# Editing a minibinder against 4-hydroxybenzoyl-CoA thioesterase

The target is 4-hydroxybenzoyl-CoA thioesterase from Betaproteobacteria.

Target sequence: MPSVNESAPGTFSFPVRVYYEDTDTAGVVYYAGYLRFLERGRTEWLRALGVGQFRLAQEAGIVFAVRSLNIEYLKPARLDDVLTVLTELTLPGRAQVTLKQRIERDGETLVEASVRIACLNTKTMKPAALPAALRNKMGAS

Starting binder: SREARVEFFDENGRPKGEPQTVRRRDIFYVILAMFEEKGVRSAKITYRDAAGREREEILKFEPRKKGSFSLYFVSS

Modelled complex:
Amino acid sequence: MPSVNESAPGTFSFPVRVYYEDTDTAGVVYYAGYLRFLERGRTEWLRALGVGQFRLAQEAGIVFAVRSLNIEYLKPARLDDVLTVLTELTLPGRAQVTLKQRIERDGETLVEASVRIACLNTKTMKPAALPAALRNKMGAS
Amino acid sequence: SREARVEFFDENGRPKGEPQTVRRRDIFYVILAMFEEKGVRSAKITYRDAAGREREEILKFEPRKKGSFSLYFVSS
Repeated sequence: MPSVNESAPGTFSFPVRVYYEDTDTAGVVYYAGYLRFLERGRTEWLRALGVGQFRLAQEAGIVFAVRSLNIEYLKPARLDDVLTVLTELTLPGRAQVTLKQRIERDGETLVEASVRIACLNTKTMKPAALPAALRNKMGAS
Repeated sequence: SREARVEFFDENGRPKGEPQTVRRRDIFYVILAMFEEKGVRSAKITYRDAAGREREEILKFEPRKKGSFSLYFVSS
């Protein structure tokens, strides 16, 4: 009996339902739809670590941006599926991090991805150090 | 600026579709939509920084067989 909470330590999970806007006329999720699901997973992962991205931009003057993405589509998701987006830190860093993500349906992996994210100054869009408190939380989780 | 002008290109460097003005955070999603629809392989992203200087970045989309691909920025 699979469970979304049987992930390895340090893996964050977030549920997503597939809606019409995510699919083509045959009810199959567009490639871009999976990226939206992965992004939601990353957003909620940061929120669980205490990071509201709007507040971070306003108060610390930094924003996170994807610098690269490698993704493999193994099996399609369809309209009304309930998916689990899994997110795990694989490479920490001062101004960027690398995450491993996957999307599952009923314990079956549909999508795997590796995502490199940079911390940027909101005004210059140049690299900035991750806030120390956040970096520590990433290492502790 | 938080917005950027995005021009799309096929694998031969020829323009595909009309340029768009988008939020910088949405660029990956817009490029994938253009890939699915128009066969886009790269995008030139132009925006002005806080000092008013024009900046240009190139985002590449590298499809692979077996339903995989990479997206990455090649300049800064």

All structures here are modeled, and every effect on binding is a prediction rather than a measurement.

## 1. Y72N

Binder Y72, in the last strand, rests against target S68. Replacing it with asparagine gives a poorer predicted binder than the start, which remains the running best. The model cannot place the variant with confidence, perhaps because a small amide lacks the ring's packing surface.

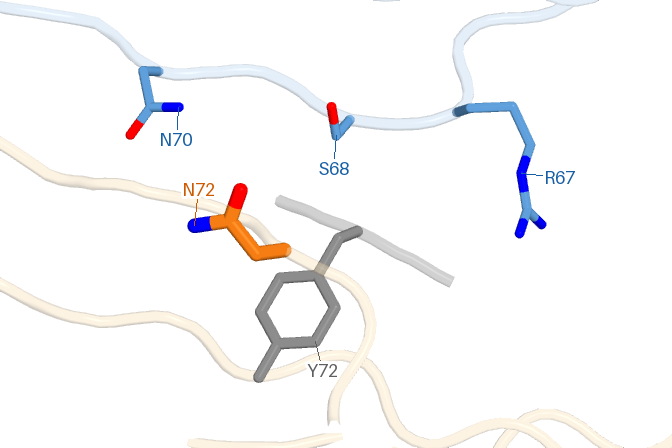
Y72N near target R67, S68 and N70, with the old side chain gray, the new one orange and target residues blue. Here and below, any dashes link polar atoms that lie close in one sampled model; the text goes by what most predictions agree on, which may be fewer bonds.

## 2. A51E/R55H/L71M

On the binder, loop residue A51 has no stable contact, strand residue R55 lies near the likewise positive target K126, and L71 packs against target L69 and pairs with its backbone.

The variant is expected to enhance affinity greatly and becomes the running best. E51 meets target T124, H55 hydrogen-bonds to the T124 backbone, and M71 keeps only the backbone pairing. Trading repulsion for a hydrogen bond may help, though binder R53 now sits near target K126 and no edit is tested alone.

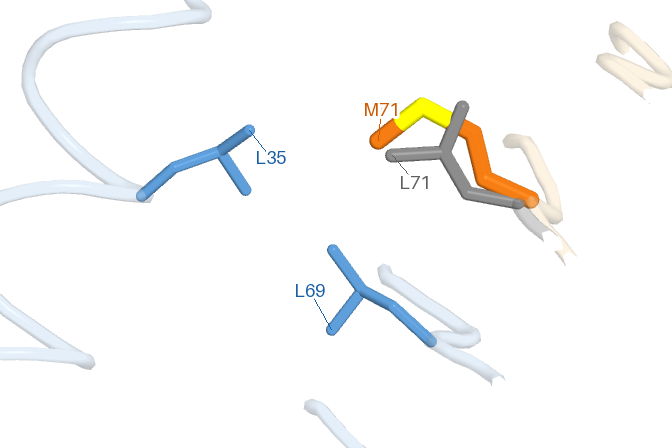
L71M beside target L35 and L69.

## 3. G67A/Y72Q

Binder G67, just before the last strand, forms a backbone hydrogen bond with target Y73, while binder Y72 touches target S68. The pair is predicted to be very harmful and is dropped.

Both contacts survive, and A67 adds packing against target Y73, so the contacts do not explain the loss. Glycine's backbone freedom or tyrosine's ring could be missed.

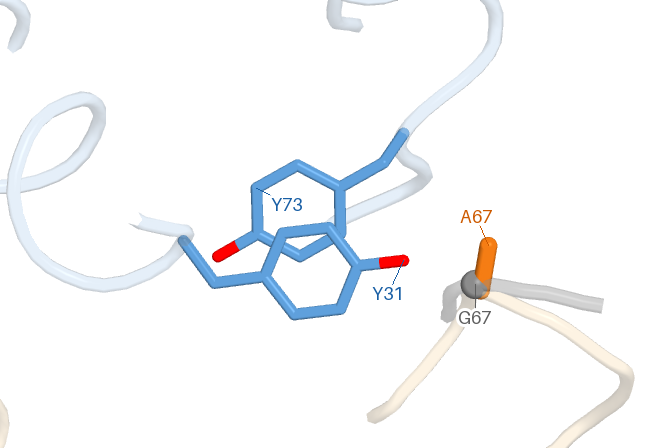
G67A beside target Y31 and Y73.

## 4. H55R/E57D

Binder H55 bonds to the target T124 backbone, and E57, on the same strand, forms a salt bridge with target R67. By the model, this variant is far less likely to bind, and it is discarded.

No reliable pose emerges. Arginine may restore the repulsion with target K126, while the shorter aspartate may struggle to reach target R67.

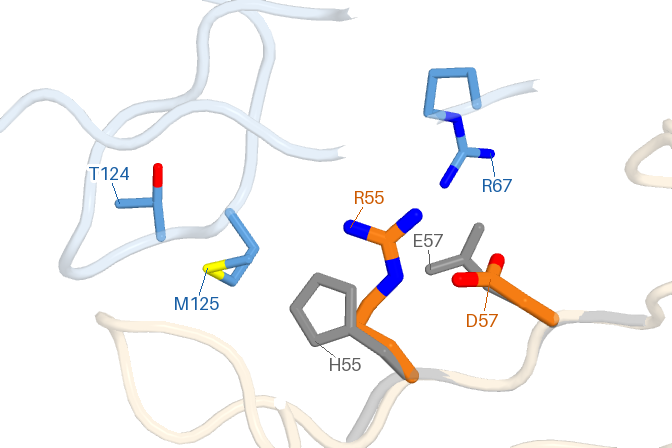
H55R/E57D laid onto the earlier design's pose, with target R67, T124 and M125.

## 5. R24Y/F69I/S70A

Binder R24, in the helix, leans on target M125. In the last strand, F69 packs against target I71 and Y73, and S70 hydrogen-bonds to target N70. The combination is predicted to be neutral and is not kept.

Y24 retains the M125 contact and bonds to target R67. I69 keeps its backbone pairing with target I71 and touches target Y31 and Y73, while A70 loses the serine's bond. Gains and losses may cancel.

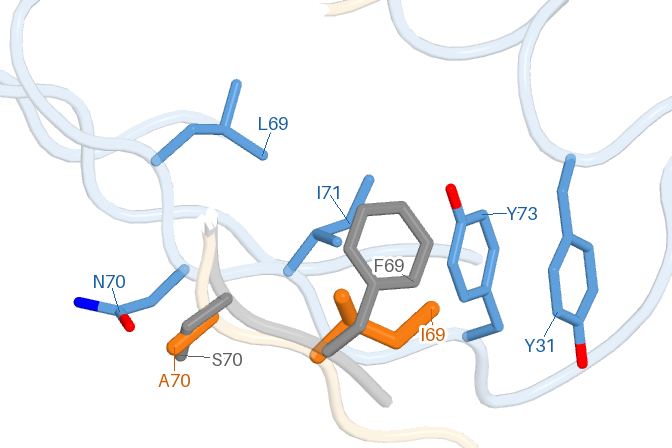
F69I/S70A with target Y31, L69, N70, I71 and Y73.

## 6. F73L

Binder F73 pairs with the backbone of target R67 and lies against that residue. Leucine here is expected to reduce affinity sharply, so phenylalanine stays.

The complex no longer models convincingly. A flat aromatic ring probably suits arginine's long, charged side chain better than a branched aliphatic group does.

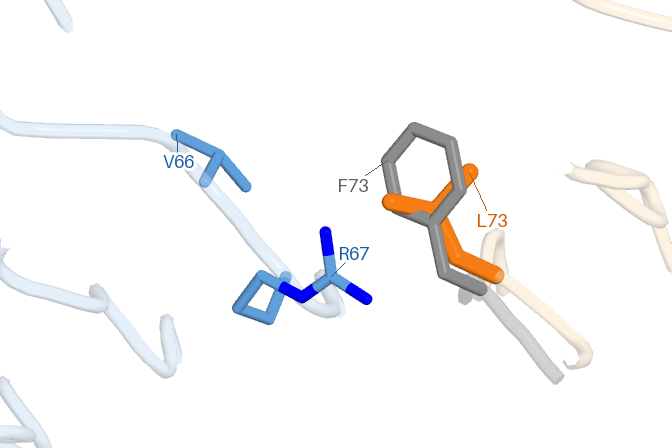
F73L beside target V66 and R67.

## 7. K66P/S68R

Binder K66 is a loop residue with no lasting target contact, and binder S68 touches target E72. The variant is a better predicted binder and takes over as the running best.

R68 packs against target E72, and binder M71 now packs against target L69. Arginine may complement the glutamate's charge, although no salt bridge appears. P66 makes no steady contact but could stiffen the approach to the strand. Either edit might be responsible.

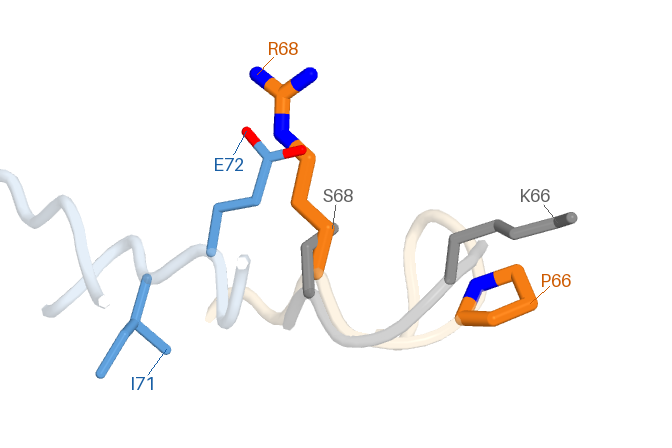
K66P/S68R near target I71 and E72.

## 8. F28V/E57R

From the helix, binder F28 covers target V66, S68 and L69, while binder E57 holds its salt bridge to target R67. These edits are predicted to be strongly deleterious and are left behind.

The model finds no dependable pose. Valine offers much less packing surface, and arginine would set two positive charges together, so both are plausible causes.

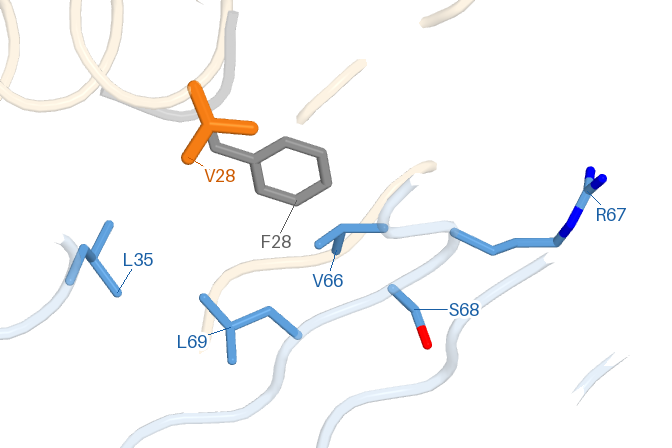
F28V with target L35, V66, R67, S68 and L69.

## 9. F61L

Binder F61 sits in a strand, without a steady target contact. Leucine is predicted to be harmless but no improvement, leaving the running best unchanged.

L61 also stays clear of the target, which probably explains the tolerance. Elsewhere, binder Y29 shifts its contacts and binder D26 forms a salt bridge with target R36, to no net predicted benefit.

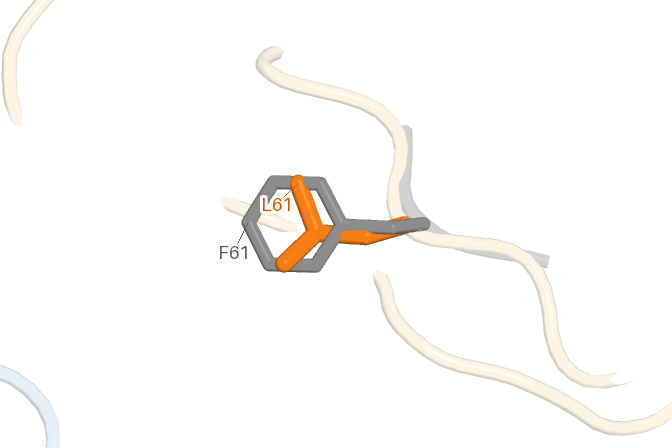
F61L, with no target residue close enough to be drawn.

## 10. E57A

This edit changes only binder E57, the salt-bridge partner of target R67. The result is a much poorer predicted binder, and the glutamate is retained.

A57 has no stable contact, and binder F28, Y29 and D49 each lose an interaction too. The charge pair appears to steady the wider interface, which fits the losses in variants 4 and 8.

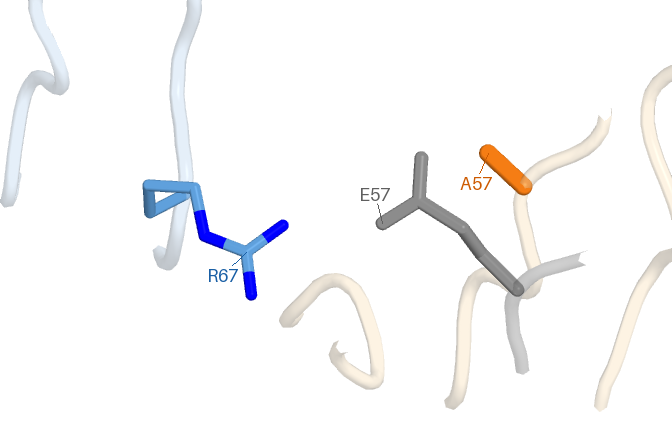
E57A beside target R67.

## 11. M71G

Binder M71 meets target L69 through both backbone pairing and packing. With glycine, the model rates binding as far less likely, and the edit is rejected.

No trustworthy pose remains. Glycine can still make backbone hydrogen bonds, but it offers no hydrophobic side chain and tends to destabilize strands, either of which could undo the pairing.

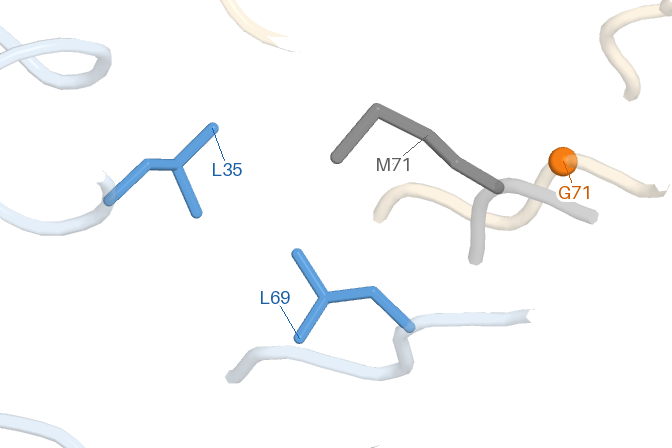
M71G beside target L35 and L69.

## 12. R2I

Binder R2, in the N-terminal loop, has no consistent contact with the target. Isoleucine is predicted to be beneficial, and this variant becomes the running best.

I2 packs against target M125, a hydrophobic pairing that likely explains the gain. The binder's helix contacts also shift: F28 adds target R67, and Y29 trades target L35 and E39 for A32.

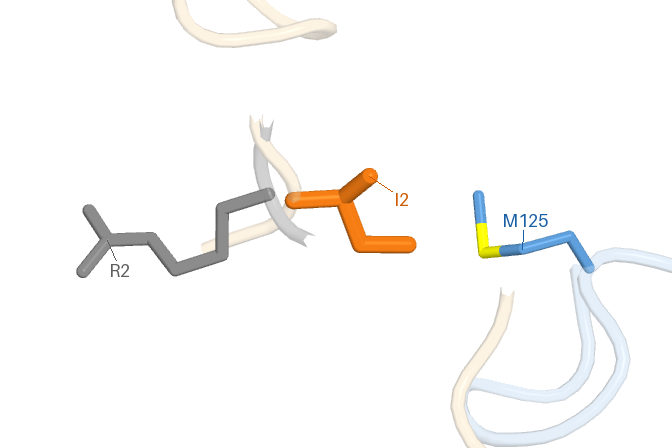
R2I beside target M125.

## 13. E18P/A50L/R64L

Binder E18, in a loop, and R64, in a strand, lack steady contacts. Loop residue A50 packs against target K123 and bonds to its backbone. Together the edits are expected to reduce affinity, and none is carried forward.

L50 preserves both interactions, P18 stays off the target, and L64 only grazes target N70. Binder F28, Y29 and E36 each lose a contact while others form, so the cause may be indirect.

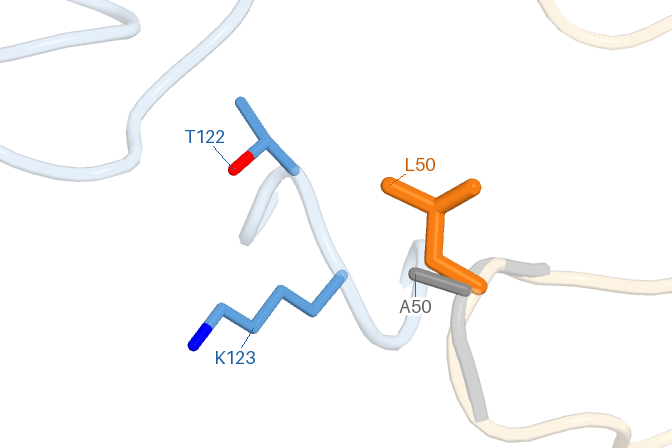
A50L beside target T122 and K123.

## 14. Y29F/E36D

In the binder's helix, Y29 packs against target A32 and R36, while E36 touches target Y31 and hydrogen-bonds to the backbone of target Y31 and A32. The variant is less likely to bind, by the model, and is set aside.

F29 keeps the packing, but D36 has no stable contact. Aspartate is probably too short to reach the backbone at the start of this target helix, although the edits are not tested separately.

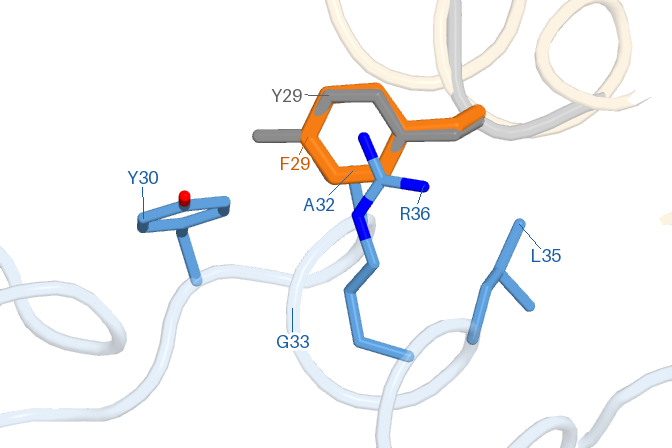
Y29F with target Y30, A32, G33, L35 and R36.

## 15. R24L/I31L/A50L

Binder R24 touches target M125 and lies near the positive target R67. Binder I31, also helical, has no steady contact, and A50 meets target K123. Predicted binding is essentially unchanged, so the running best stands.

L24 only brushes target M125, L31 gains no contact, and L50 keeps alanine's interactions. This tolerance suggests that A50L is not the main problem in variant 13.

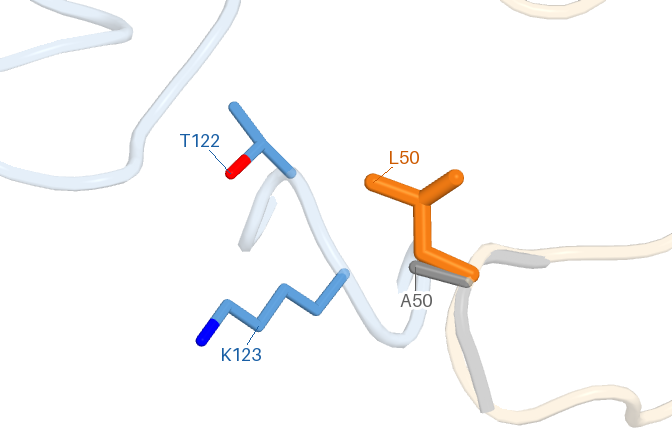
A50L next to target T122 and K123.

## 16. R24L

Binder R24, between target M125 and R67, is now edited alone. The change is predicted to be neutral and is not adopted.

Leucine removes the like-charge pairing but gives up most of the M125 packing, so the two effects may offset each other.

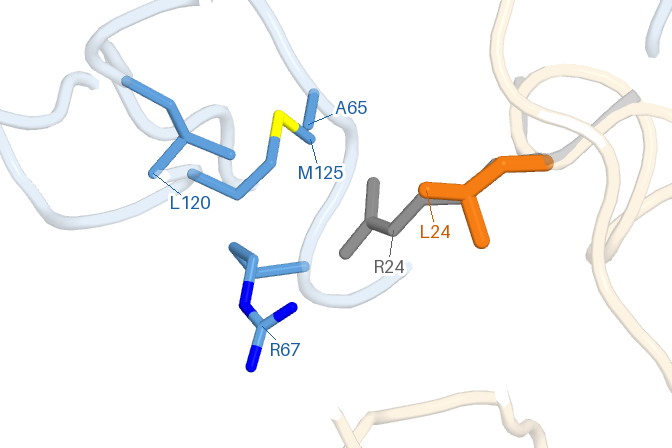
R24L with target A65, R67, L120 and M125.

## 17. F28M/D49S/R53K

Binder F28 spans target V66 through L69. On neighboring binder strands, D49 touches target T124 and R53 sits near target K126. The set is predicted to be highly deleterious and is discarded.

M28 reaches only target V66, S49 merely skims target K123 and M125, and K53 keeps the like-charge pairing. Binder I2 also loses target M125. Reduced packing is a likely cause, but no single edit can be blamed.

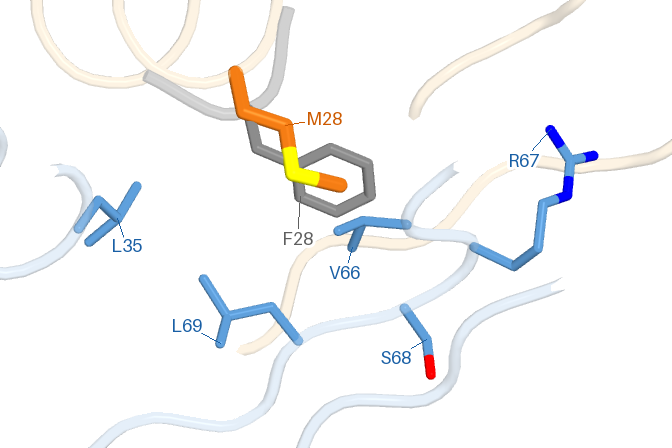
F28M with target L35, V66, R67, S68 and L69.

## 18. G67A/F73W

Binder G67 and F73 bracket the paired strand, bonding to the backbones of target Y73 and R67 respectively. A large drop in affinity is expected, so the running best is kept.

The model cannot settle on a pose. Tryptophan may be too bulky, but G67A also appears in the poorly rated variant 3 and could contribute to both losses.

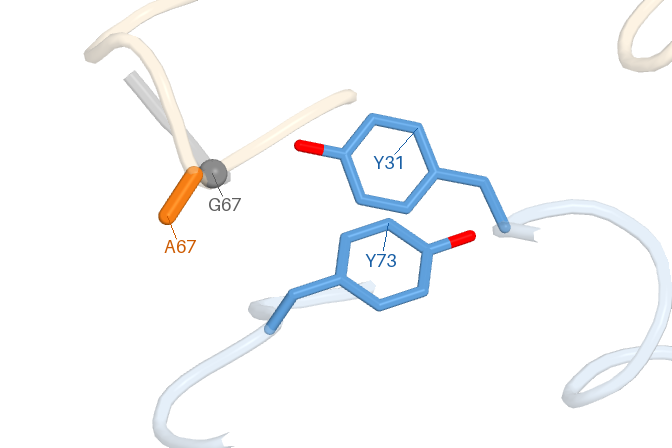
G67A next to target Y31 and Y73.

## What the predictions favor

The best design overall is variant 12, carrying R2I/A51E/R55H/K66P/S68R/L71M. It is a far better predicted binder than the start, with a confidently modeled interface.

Final binder: SIEARVEFFDENGRPKGEPQTVRRRDIFYVILAMFEEKGVRSAKITYRDAEGREHEEILKFEPRKPGRFSMYFVSS

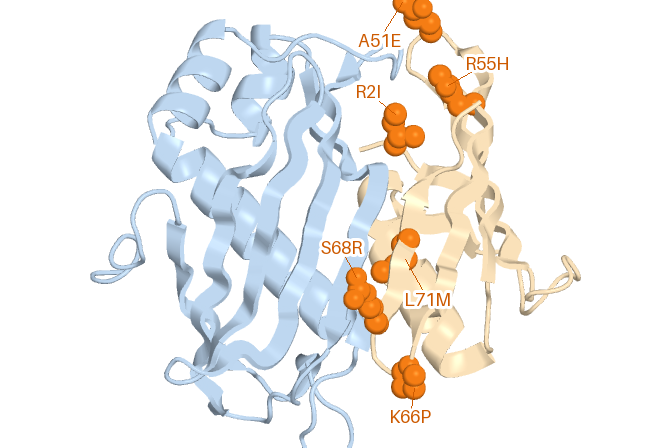
The final complex, with the target pale blue, the binder pale orange and side chains that differ from the start as orange spheres.

The predictions favor a binder strand paired along target R67 to Y73. Edits tested alone support phenylalanine at binder 73 over leucine, tyrosine at 72 over asparagine, and a substantial hydrophobic side chain at 71. They also support glutamate at 57 opposite target R67, and isoleucine at 2 against target M125.

Evidence from combined edits is less certain. It favors binder F28 across the target strand, E36 reaching the target helix backbone, H55 at target T124, glycine at 67, and P66 with R68 near target E72. Binder positions 24 and 61 appear tolerant, as do 31 and 50 in combination.

The model disfavors shrinking the main packing residues, shortening the two anchoring glutamates, placing glycine within the paired strand, or putting a positive charge at binder 57, where target R67 is best met by an acid.